# Designing a minibinder against RecX

The starting design was a helical minibinder of 93 residues, with its third and fourth helices resting against the regulatory protein RecX from Gammaproteobacteria.

Target sequence: MSADDHAAAREVAIRLLARREYAVAELRARMEQRDHEPAIADAVVAELAEERLVSDERFAEAFVNSRVERGQGPMKIGAELRQRGVEPALADPHLEAVDWVEQARAAYQHRFGNAEPPADYRERARRMRFLQQRGFTAEQVRRVVGEDDD

Starting binder sequence: SESEEEREARNRRSRRRFERLLRELIAEVRRLPRIEGVADRVRRELEEEMERKLRRGEAKEFASRVENLLRIVLANPGMTERQLNRLVGDIME

In silico complex, binder last:
């Protein structure tokens, strides 16, 4: 393993991290996509994690906060965190800190707040599907749409 | 209505201003290497400057990039000016 190859890989990783937070597994994969040797990518990422320049916990917190602001629910956010290699043990505290019923209510009001209450079961089902597609749980969806029953 | 040429000129001025602010903040942090409180103050100042030009979510993402930059600078005290200029340019994307 060449010292020049390691230094070049580290510089690439630092430039990626300067642009945004990464999950540890995501950064490693991105370096391999850029043709860095797996052993070098592993070593560089381990160094950066030790220096706290990349952190799954910090990534998860930022990711949850960002997706909550976009009106996404916990099932979708959790699935995307797992897809990026973040362990549930690191993600779950950040997901559990959110009042998901209130977030579902906010998303509902943003989309349907100027509309009349649902007139029939088809419109009610359509509104439930909207919240389900944003990743809210069935319980959260039922609670929020049930508040707007005529 | 703003022409495309006028919009591009405004964007270039805004970009140069942000680059200058970032370089000043980096120099301050290198001279007085305390990130707690200082990093938050820096982030808030940049968010205030950015609010008219970026959406709220984009402003938070840029603030996170600045925090990462400051973390990198403090972890790498031997970083050359060339390396620093490349990082600042990357953040400004």
């Amino acid at each position: 393993m060449s010292a020049d190859d390691h230094a070049a890989a580290r510089e690439v990783a630092i430039r990626l991290l300067a642009r945004r937070e990464y999950a540890v597994a995501e950064l490693r994969a991105r370096m391999e996509q850029r043709d860095h040797e797996p052993a070098i990518a592993d070593a560089v990422v381990a160094e950066l994690a030790e220096e706290r320049l990349v952190s799954d916990e910090r990534f998860a917190e930022a990711f949850v906060n960002s997706r909550v602001e976009r009106g996404q629910g916990p099932m979708k956010i959790g699935a995307e965190l797992r897809q990026r290699g973040v362990e549930p043990a690191l993600a779950d505290p950040h997901l559990e800190a959110v009042d998901w019923v209130e977030q579902a209510r906010a998303a509902y009001q943003h989309r349907f707040g100027n509309a009349e209450p649902p007139a029939d079961y088809r419109e009610r089902a359509r509104r439930m599907r909207f919240l389900q597609q944003r990743g809210f749980t069935a319980e959260q969806v039922r609670r929020v749409v049930g508040e707007d029953d005529d | 209505s703003e022409s495309e040429e006028e919009r591009e000129a405004r964007n270039r001025r805004s970009r140069r201003r942000f680059e200058r602010l970032l370089r000043e903040l980096i120099a301050e942090v290198r001279r007085l290497p305390r990130i707690e409180g200082v990093a938050d103050r820096v982030r808030r100042e940049l968010e205030e400057e950015m609010e008219r030009k970026l959406r709220r979510g984009e402003a938070k993402e840029f603030a996170s990039r600045v925090e990462n930059l400051l973390r990198i600078v403090l972890a790498n005290p031997g970083m050359t000016e060339r390396q620093l200029n490349r990082l600042v340019g990357d953040i400004m994307e």

The site centred on a target helix that displayed nonpolar I14, L17 and A18 among charged E11, R15 and R19. From binder helix 3, I72 packed against target I14 and A18, A75 against L53, and R71 against R58, despite their like charges. Binder R65 and N68 hydrogen-bonded to the target backbone at R19 and L17, respectively.

From binder helix 4, L87 lay against target I14 and R15, and I91 against A18. Salt bridges joined binder R86 to target E11, binder D90 to target R15, and binder E93 to target R19.

All structures and binding changes here were computed by a model that judged predicted interfaces, and none was measured. Each step made one or two swaps in the working design, the best binder so far, and was compared with it.

## Step 1: L87V

The swap L87V in helix 4 was expected to hurt binding. Leucine had packed against target I14 and R15, whereas with valine the model could not place the binder reliably. Valine is also nonpolar, but it is shorter and branches close to the backbone, so it may have failed to reach the same surface. The working design kept L87.

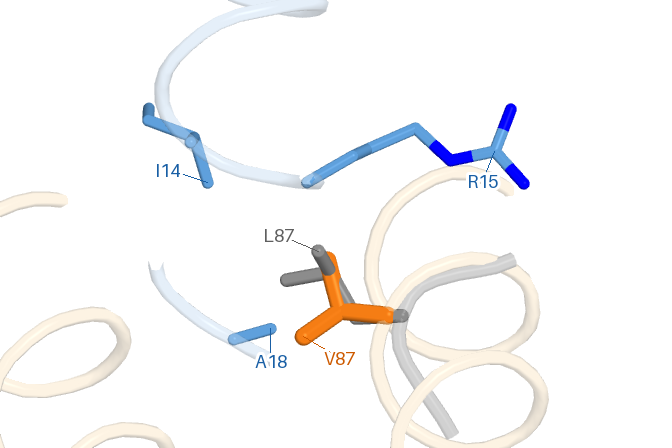
L87V beside target I14, R15 and A18, with the old side chain in gray, the new one in orange and target residues in blue. The close-ups each come from a single predicted structure, whose polar contacts are dashed; the text follows the consensus of the predictions, so the two can differ.

## Step 2: L32Q and N76S

Together, the loop swaps L32Q and N76S were expected to help. Binder position 32 had no lasting contact with RecX as either residue. N76 had hydrogen-bonded to target R10, while the smaller serine only grazed target R10 and I14. That hydrogen bond was evidently dispensable, but the contacts did not explain the gain, and neither swap could be credited alone. Both entered the working design.

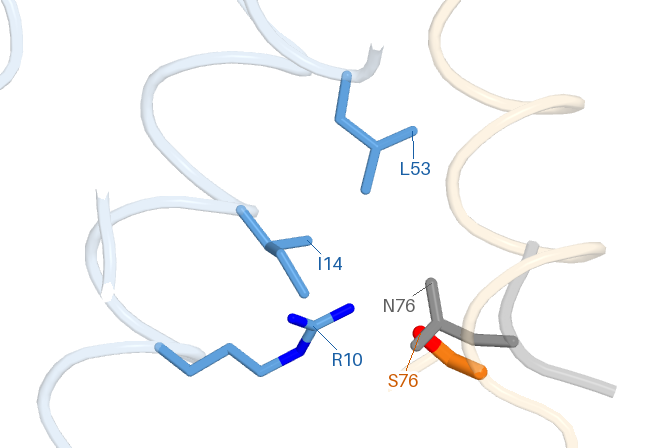
N76S with target R10, I14 and L53.

## Step 3: R55Q and I72L

Pairing R55Q in helix 2 with I72L in helix 3 was expected to hurt badly. Binder R55 had made no steady contact, but I72 had been packing against target I14, A18 and now L53 as well. The variant had no dependable docked position. Leucine matches isoleucine in size and differs in branching, so shape may have mattered here, although R55Q could also have contributed. Both swaps were dropped.

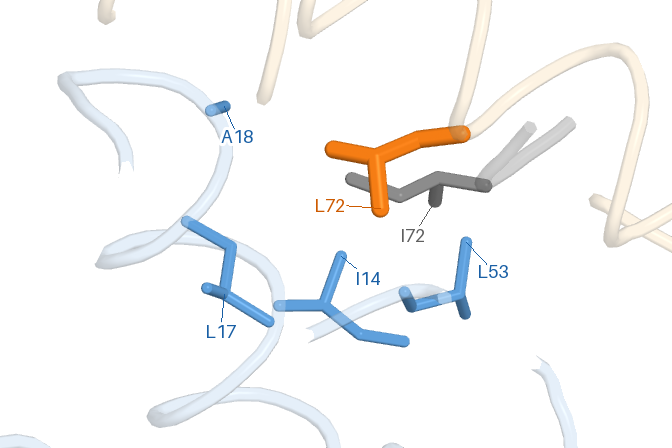
I72L among target I14, L17, A18 and L53.

## Step 4: G57A and I72V

G57A with I72V was expected to hurt. Binder loop position 57 brushed target E69 both before and after. Valine at 72 still packed against target I14 but lost A18 and L53. It keeps isoleucine's branching with one carbon fewer, so incomplete filling of the nonpolar patch was a plausible cause, though the swaps were not separated. The working design stood.

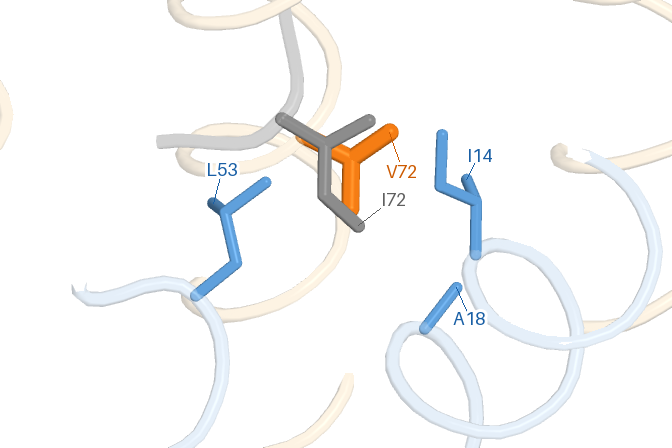
I72V with target I14, A18 and L53.

## Step 5: R65E and I72Q

A large loss of binding was expected from R65E and I72Q, both in helix 3. Binder R65 had lain against target R19 and hydrogen-bonded to its backbone, while I72 had covered the nonpolar patch. No convincing complex emerged with the new pair.

Glutamate might seem a natural partner for a target arginine, but it cannot donate a hydrogen bond to a backbone carbonyl as arginine can. Glutamine, meanwhile, would bring a polar amide to a greasy surface. Either could have been responsible, and neither was kept.

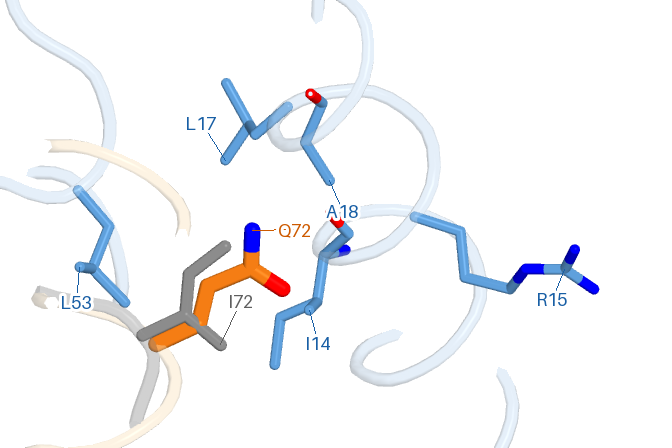
I72Q near target I14, R15, L17, A18 and L53, with the variant laid onto the earlier design's pose.

## Step 6: R65M and L87F

The combination of R65M and L87F was expected to hurt severely. The model lost its firm placement of the binder, in which R65 had met target R19 and L87 had met target I14 and R15. Methionine preserves a long, flexible chain but lacks arginine's hydrogen-bond donors. Phenylalanine preserves nonpolar character, but its rigid ring may have fitted poorly in leucine's place. The pair was discarded.

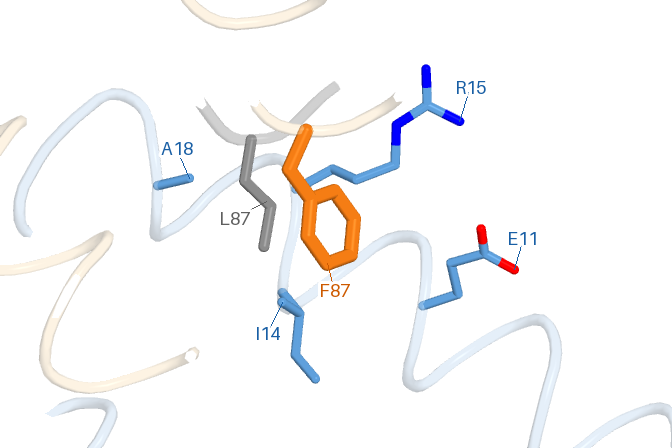
L87F with target E11, I14, R15 and A18.

## Step 7: E93Q

E93Q, at the binder's C-terminus, was expected to make little difference. Glutamate had formed a salt bridge with target R19, and neutral glutamine made only glancing contact there. An ion pair on a mobile chain end competes with water, which may explain why it counted for so little. The working design retained E93.

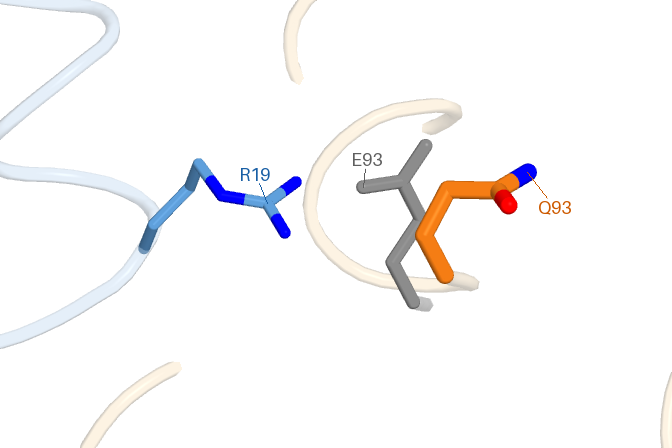
E93Q beside target R19.

## Step 8: I72T

On its own, I72T was expected to hurt greatly. Isoleucine had packed against target I14, A18 and L53, and with threonine the binder's position became uncertain. Threonine branches like isoleucine but is smaller and carries a hydroxyl. This single swap tied the loss to position 72, suggesting that the patch needed enough nonpolar bulk as well as a suitable shape. I72 stayed.

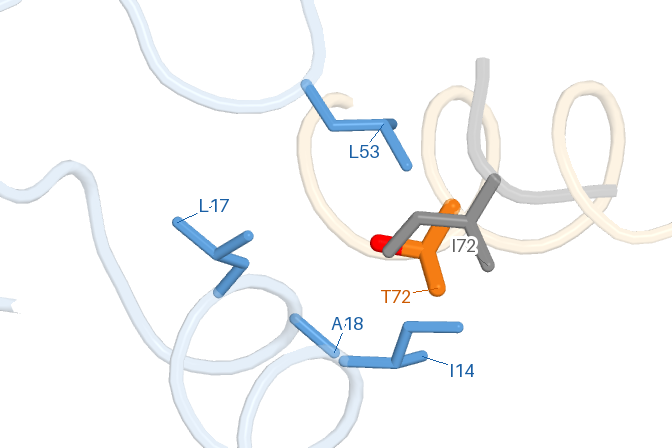
I72T among target I14, L17, A18 and L53.

## Step 9: E28A

E28A in helix 1 was expected to leave binding about the same. Neither glutamate nor alanine made sustained contact with RecX, so removing the charge cost no interaction across the interface. The swap was not carried forward.

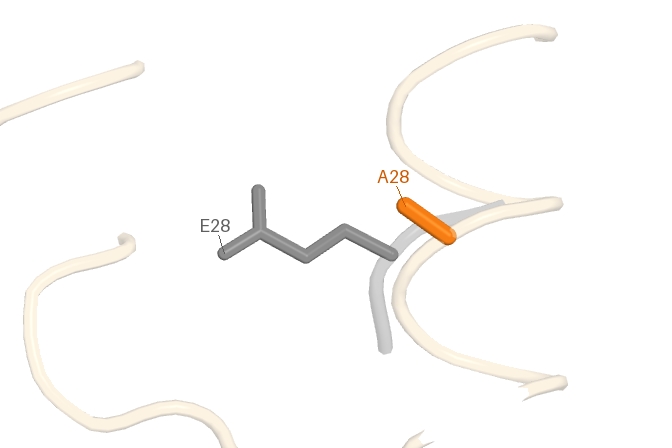
E28A, with no target residue close enough to be drawn.

## Step 10: L74K

The swap L74K in helix 3 was expected to help. Neither side chain had steady contact with the target, but nearby contacts shifted. Binder R71 gained a salt bridge with target E21, binder R65 came close to the like charge of target R19, and I72 lost its packing against target L53. Lysine may have acted indirectly by adjusting how the helix sat, with the new salt bridge outweighing the costs. K74 joined the working design.

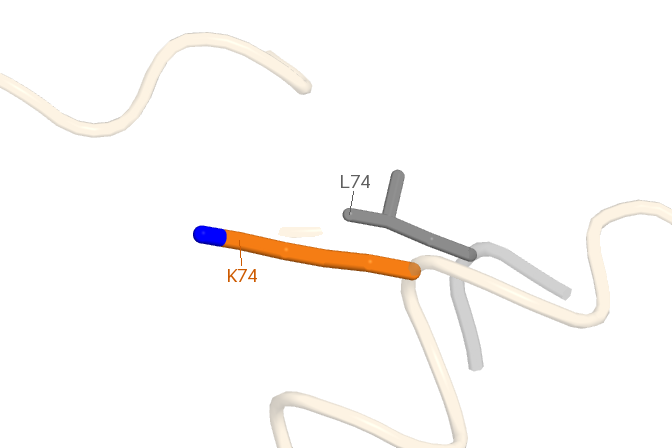
L74K, with no target residue near enough to appear.

## Step 11: I72H

I72H was expected to hurt substantially. In the updated working design, isoleucine had packed against target I14, L17 and A18, and histidine left the model without a trustworthy arrangement. A flat, polar ring was probably a poor match for these aliphatic side chains. As with the earlier replacements, the result was consistent with a site sensitive to both shape and polarity. The swap was rejected.

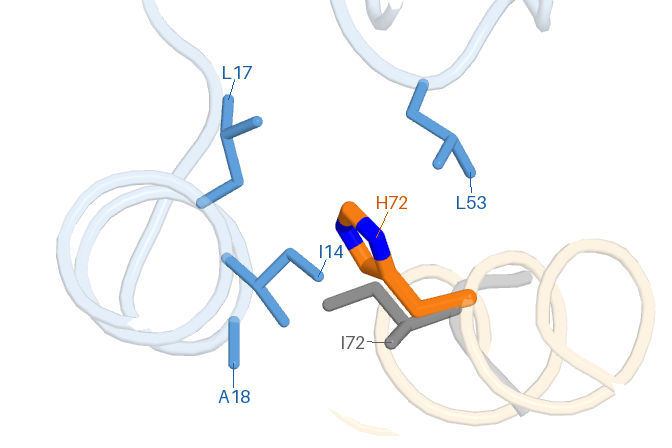
I72H with target I14, L17, A18 and L53.

## Step 12: R86A and E93Q

R86A in helix 4, together with E93Q, was expected to have little net effect. Binder R86 had bridged to target E11 while packing against the like-charged target R15. Alanine only skimmed R15, but binder R82 took over the salt bridge with E11. At the terminus, Q93 replaced the salt bridge to target R19 with a hydrogen bond. These substitute contacts, and perhaps relief of repulsion, may have offset the losses. The working design was unchanged.

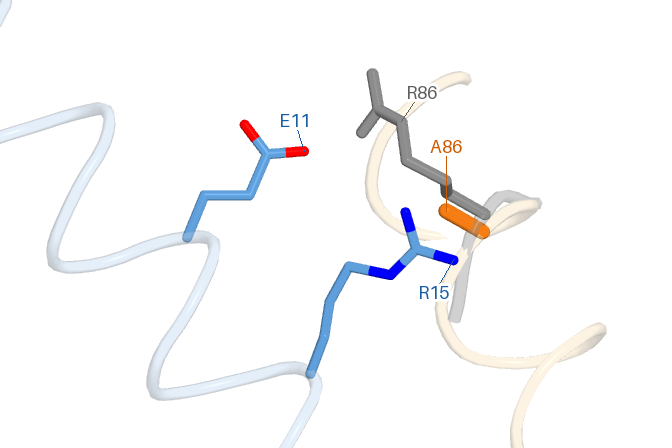
R86A beside target E11 and R15.

## Step 13: A9E and E36A

A9E in helix 1 and E36A in helix 2 were together expected to help greatly. Neither binder position held a steady contact with RecX before or after, so direct contacts did not account for the gain. The pair moved a negative charge without changing the total, and might have influenced the binder's fold or long-range electrostatics. Their separate roles remained unknown, and both were carried forward.

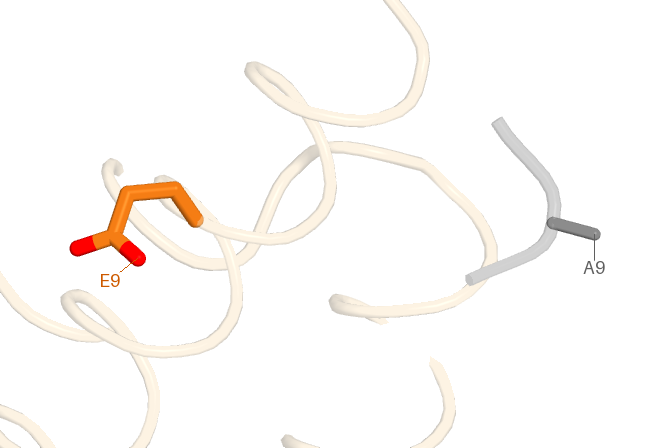
A9E, with the old binder laid onto the new pose and no target residue close enough to be drawn.

## Step 14: N68D and E93R

N68D in helix 3, combined with E93R, was expected to hurt badly. Binder N68 had hydrogen-bonded to the backbone of target L17 and A18 and packed against A18, while E93 by then made only slight contact with target R19. The variant could not be docked with confidence.

Aspartate resembles asparagine in shape but lacks its donor group, and would probably face backbone carbonyls with a negative charge. Arginine at 93 could also have repelled target R19. Neither swap was adopted.

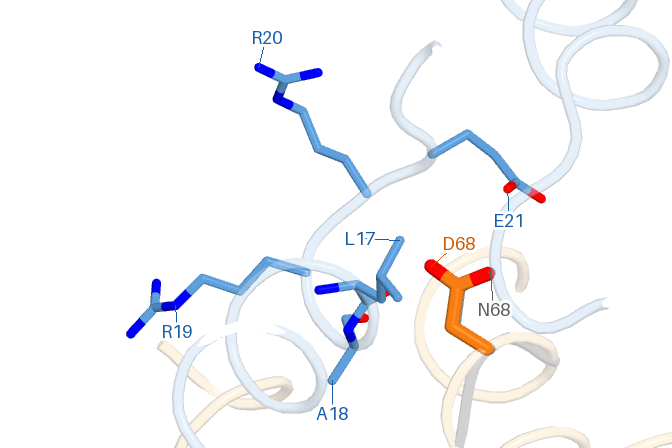
N68D near target L17, A18, R19, R20 and E21, with the variant laid onto the earlier design's pose.

## Step 15: N68E and L87R

N68E with L87R was expected to weaken binding sharply. No reliable complex replaced the one in which N68 had held the target backbone and L87 had packed against target I14 and R15. Glutamate, like aspartate, lacks the amide donor, while arginine at 87 would put positive charge beside target R15. Both were plausible liabilities, and the working design kept N68 and L87.

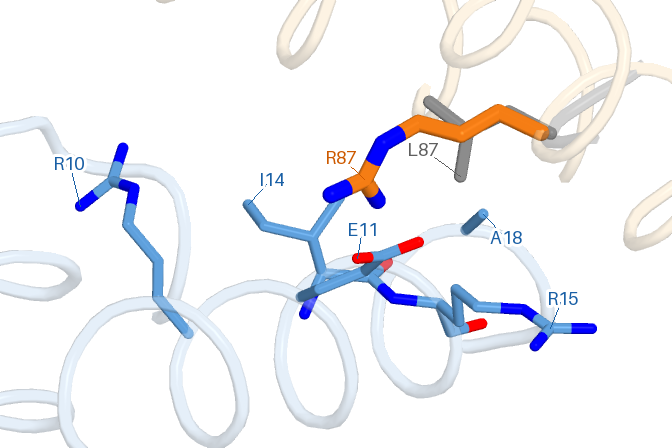
L87R near target R10, E11, I14, R15 and A18, with the variant laid onto the earlier design's pose.

## Step 16: R65Y and D90T

The swaps R65Y and D90T were expected to hurt heavily. Binder R65 had bonded to the backbone of target R19, and D90 in helix 4 had formed a salt bridge with target R15. With both replaced, the binding geometry was unresolved. Tyrosine's stiff ring may not have reproduced arginine's reach and bonding, and neutral threonine cannot form an ion pair. The loss could not be divided between them, and both were dropped.

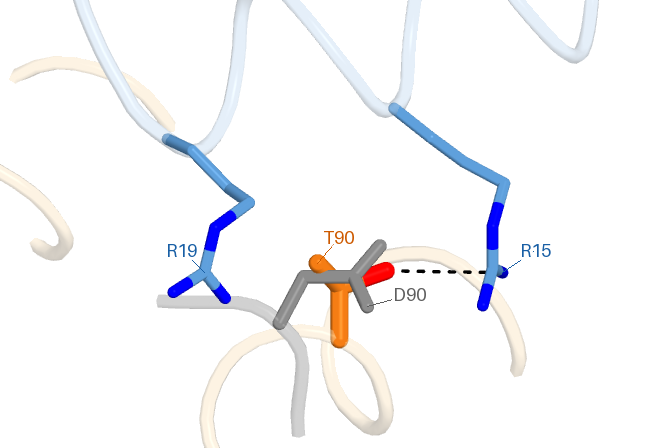
D90T with target R15 and R19.

## Step 17: N68D and R86A

N68D paired with R86A was expected to hurt greatly. Binder N68 had bonded to the backbone of target L17 and A18, and R86 had bridged to target E11, but the variant found no secure placement. Because R86A had been tolerated alongside E93Q in step 12, the lost amide at 68 was the likelier cause, although the working design had changed since then. The pair was not kept.

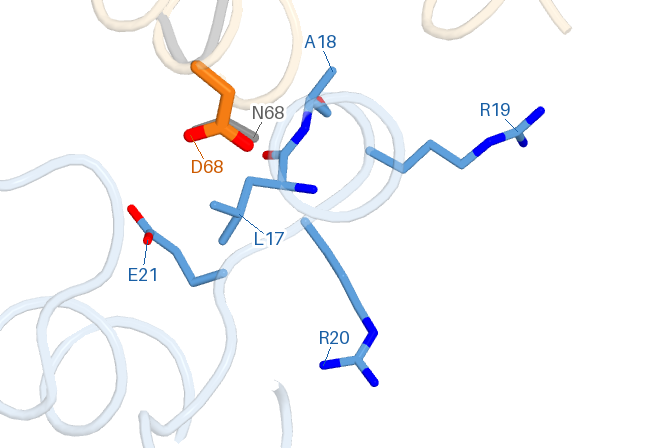
N68D beside target L17, A18, R19, R20 and E21, with the variant laid onto the earlier design's pose.

## The final design

The best design overall came from step 13 and carried A9E, L32Q, E36A, L74K and N76S. It was expected to bind far better than the start, and its interface was predicted with confidence. That interface also included a backbone hydrogen bond from binder S1 to target H110 and a salt bridge from binder K60 to target E69.

Final binder sequence: SESEEEREERNRRSRRRFERLLRELIAEVRRQPRIAGVADRVRRELEEEMERKLRRGEAKEFASRVENLLRIVKASPGMTERQLNRLVGDIME

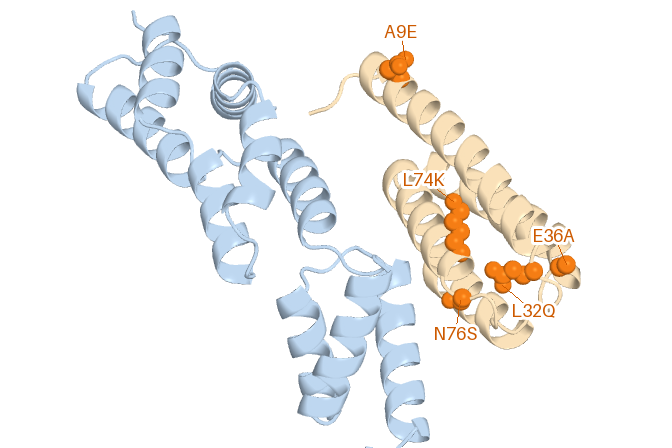
The whole final complex, with the target in pale blue, the binder in pale orange and side chains that differ from the start as orange spheres.

## What RecX asked of a binder

The predictions favored a closely fitted nonpolar centre, with binder I72 against target I14 and A18, and L87 against target I14 and R15. Single swaps supported both choices, and every variant with a smaller, aromatic, polar or differently branched residue at either position fared worse. Binder A75 and I91 extended this packing but were never varied.

Around that centre, the predictions favored hydrogen-bond donors facing the target backbone, namely binder R65 and N68, and an acid at binder position 90 facing target R15. This evidence came only from paired swaps, with the strongest warning against acids at 68. Binder R86 and E93 appeared more forgiving, at least with R82 available to meet target E11.

The predicted gains all came from swaps outside the centre, mostly at positions with no steady target contact. The favored approach was therefore to vary the surrounding scaffold while avoiding changes to the shapes at 72 and 87 or the donors at 65 and 68.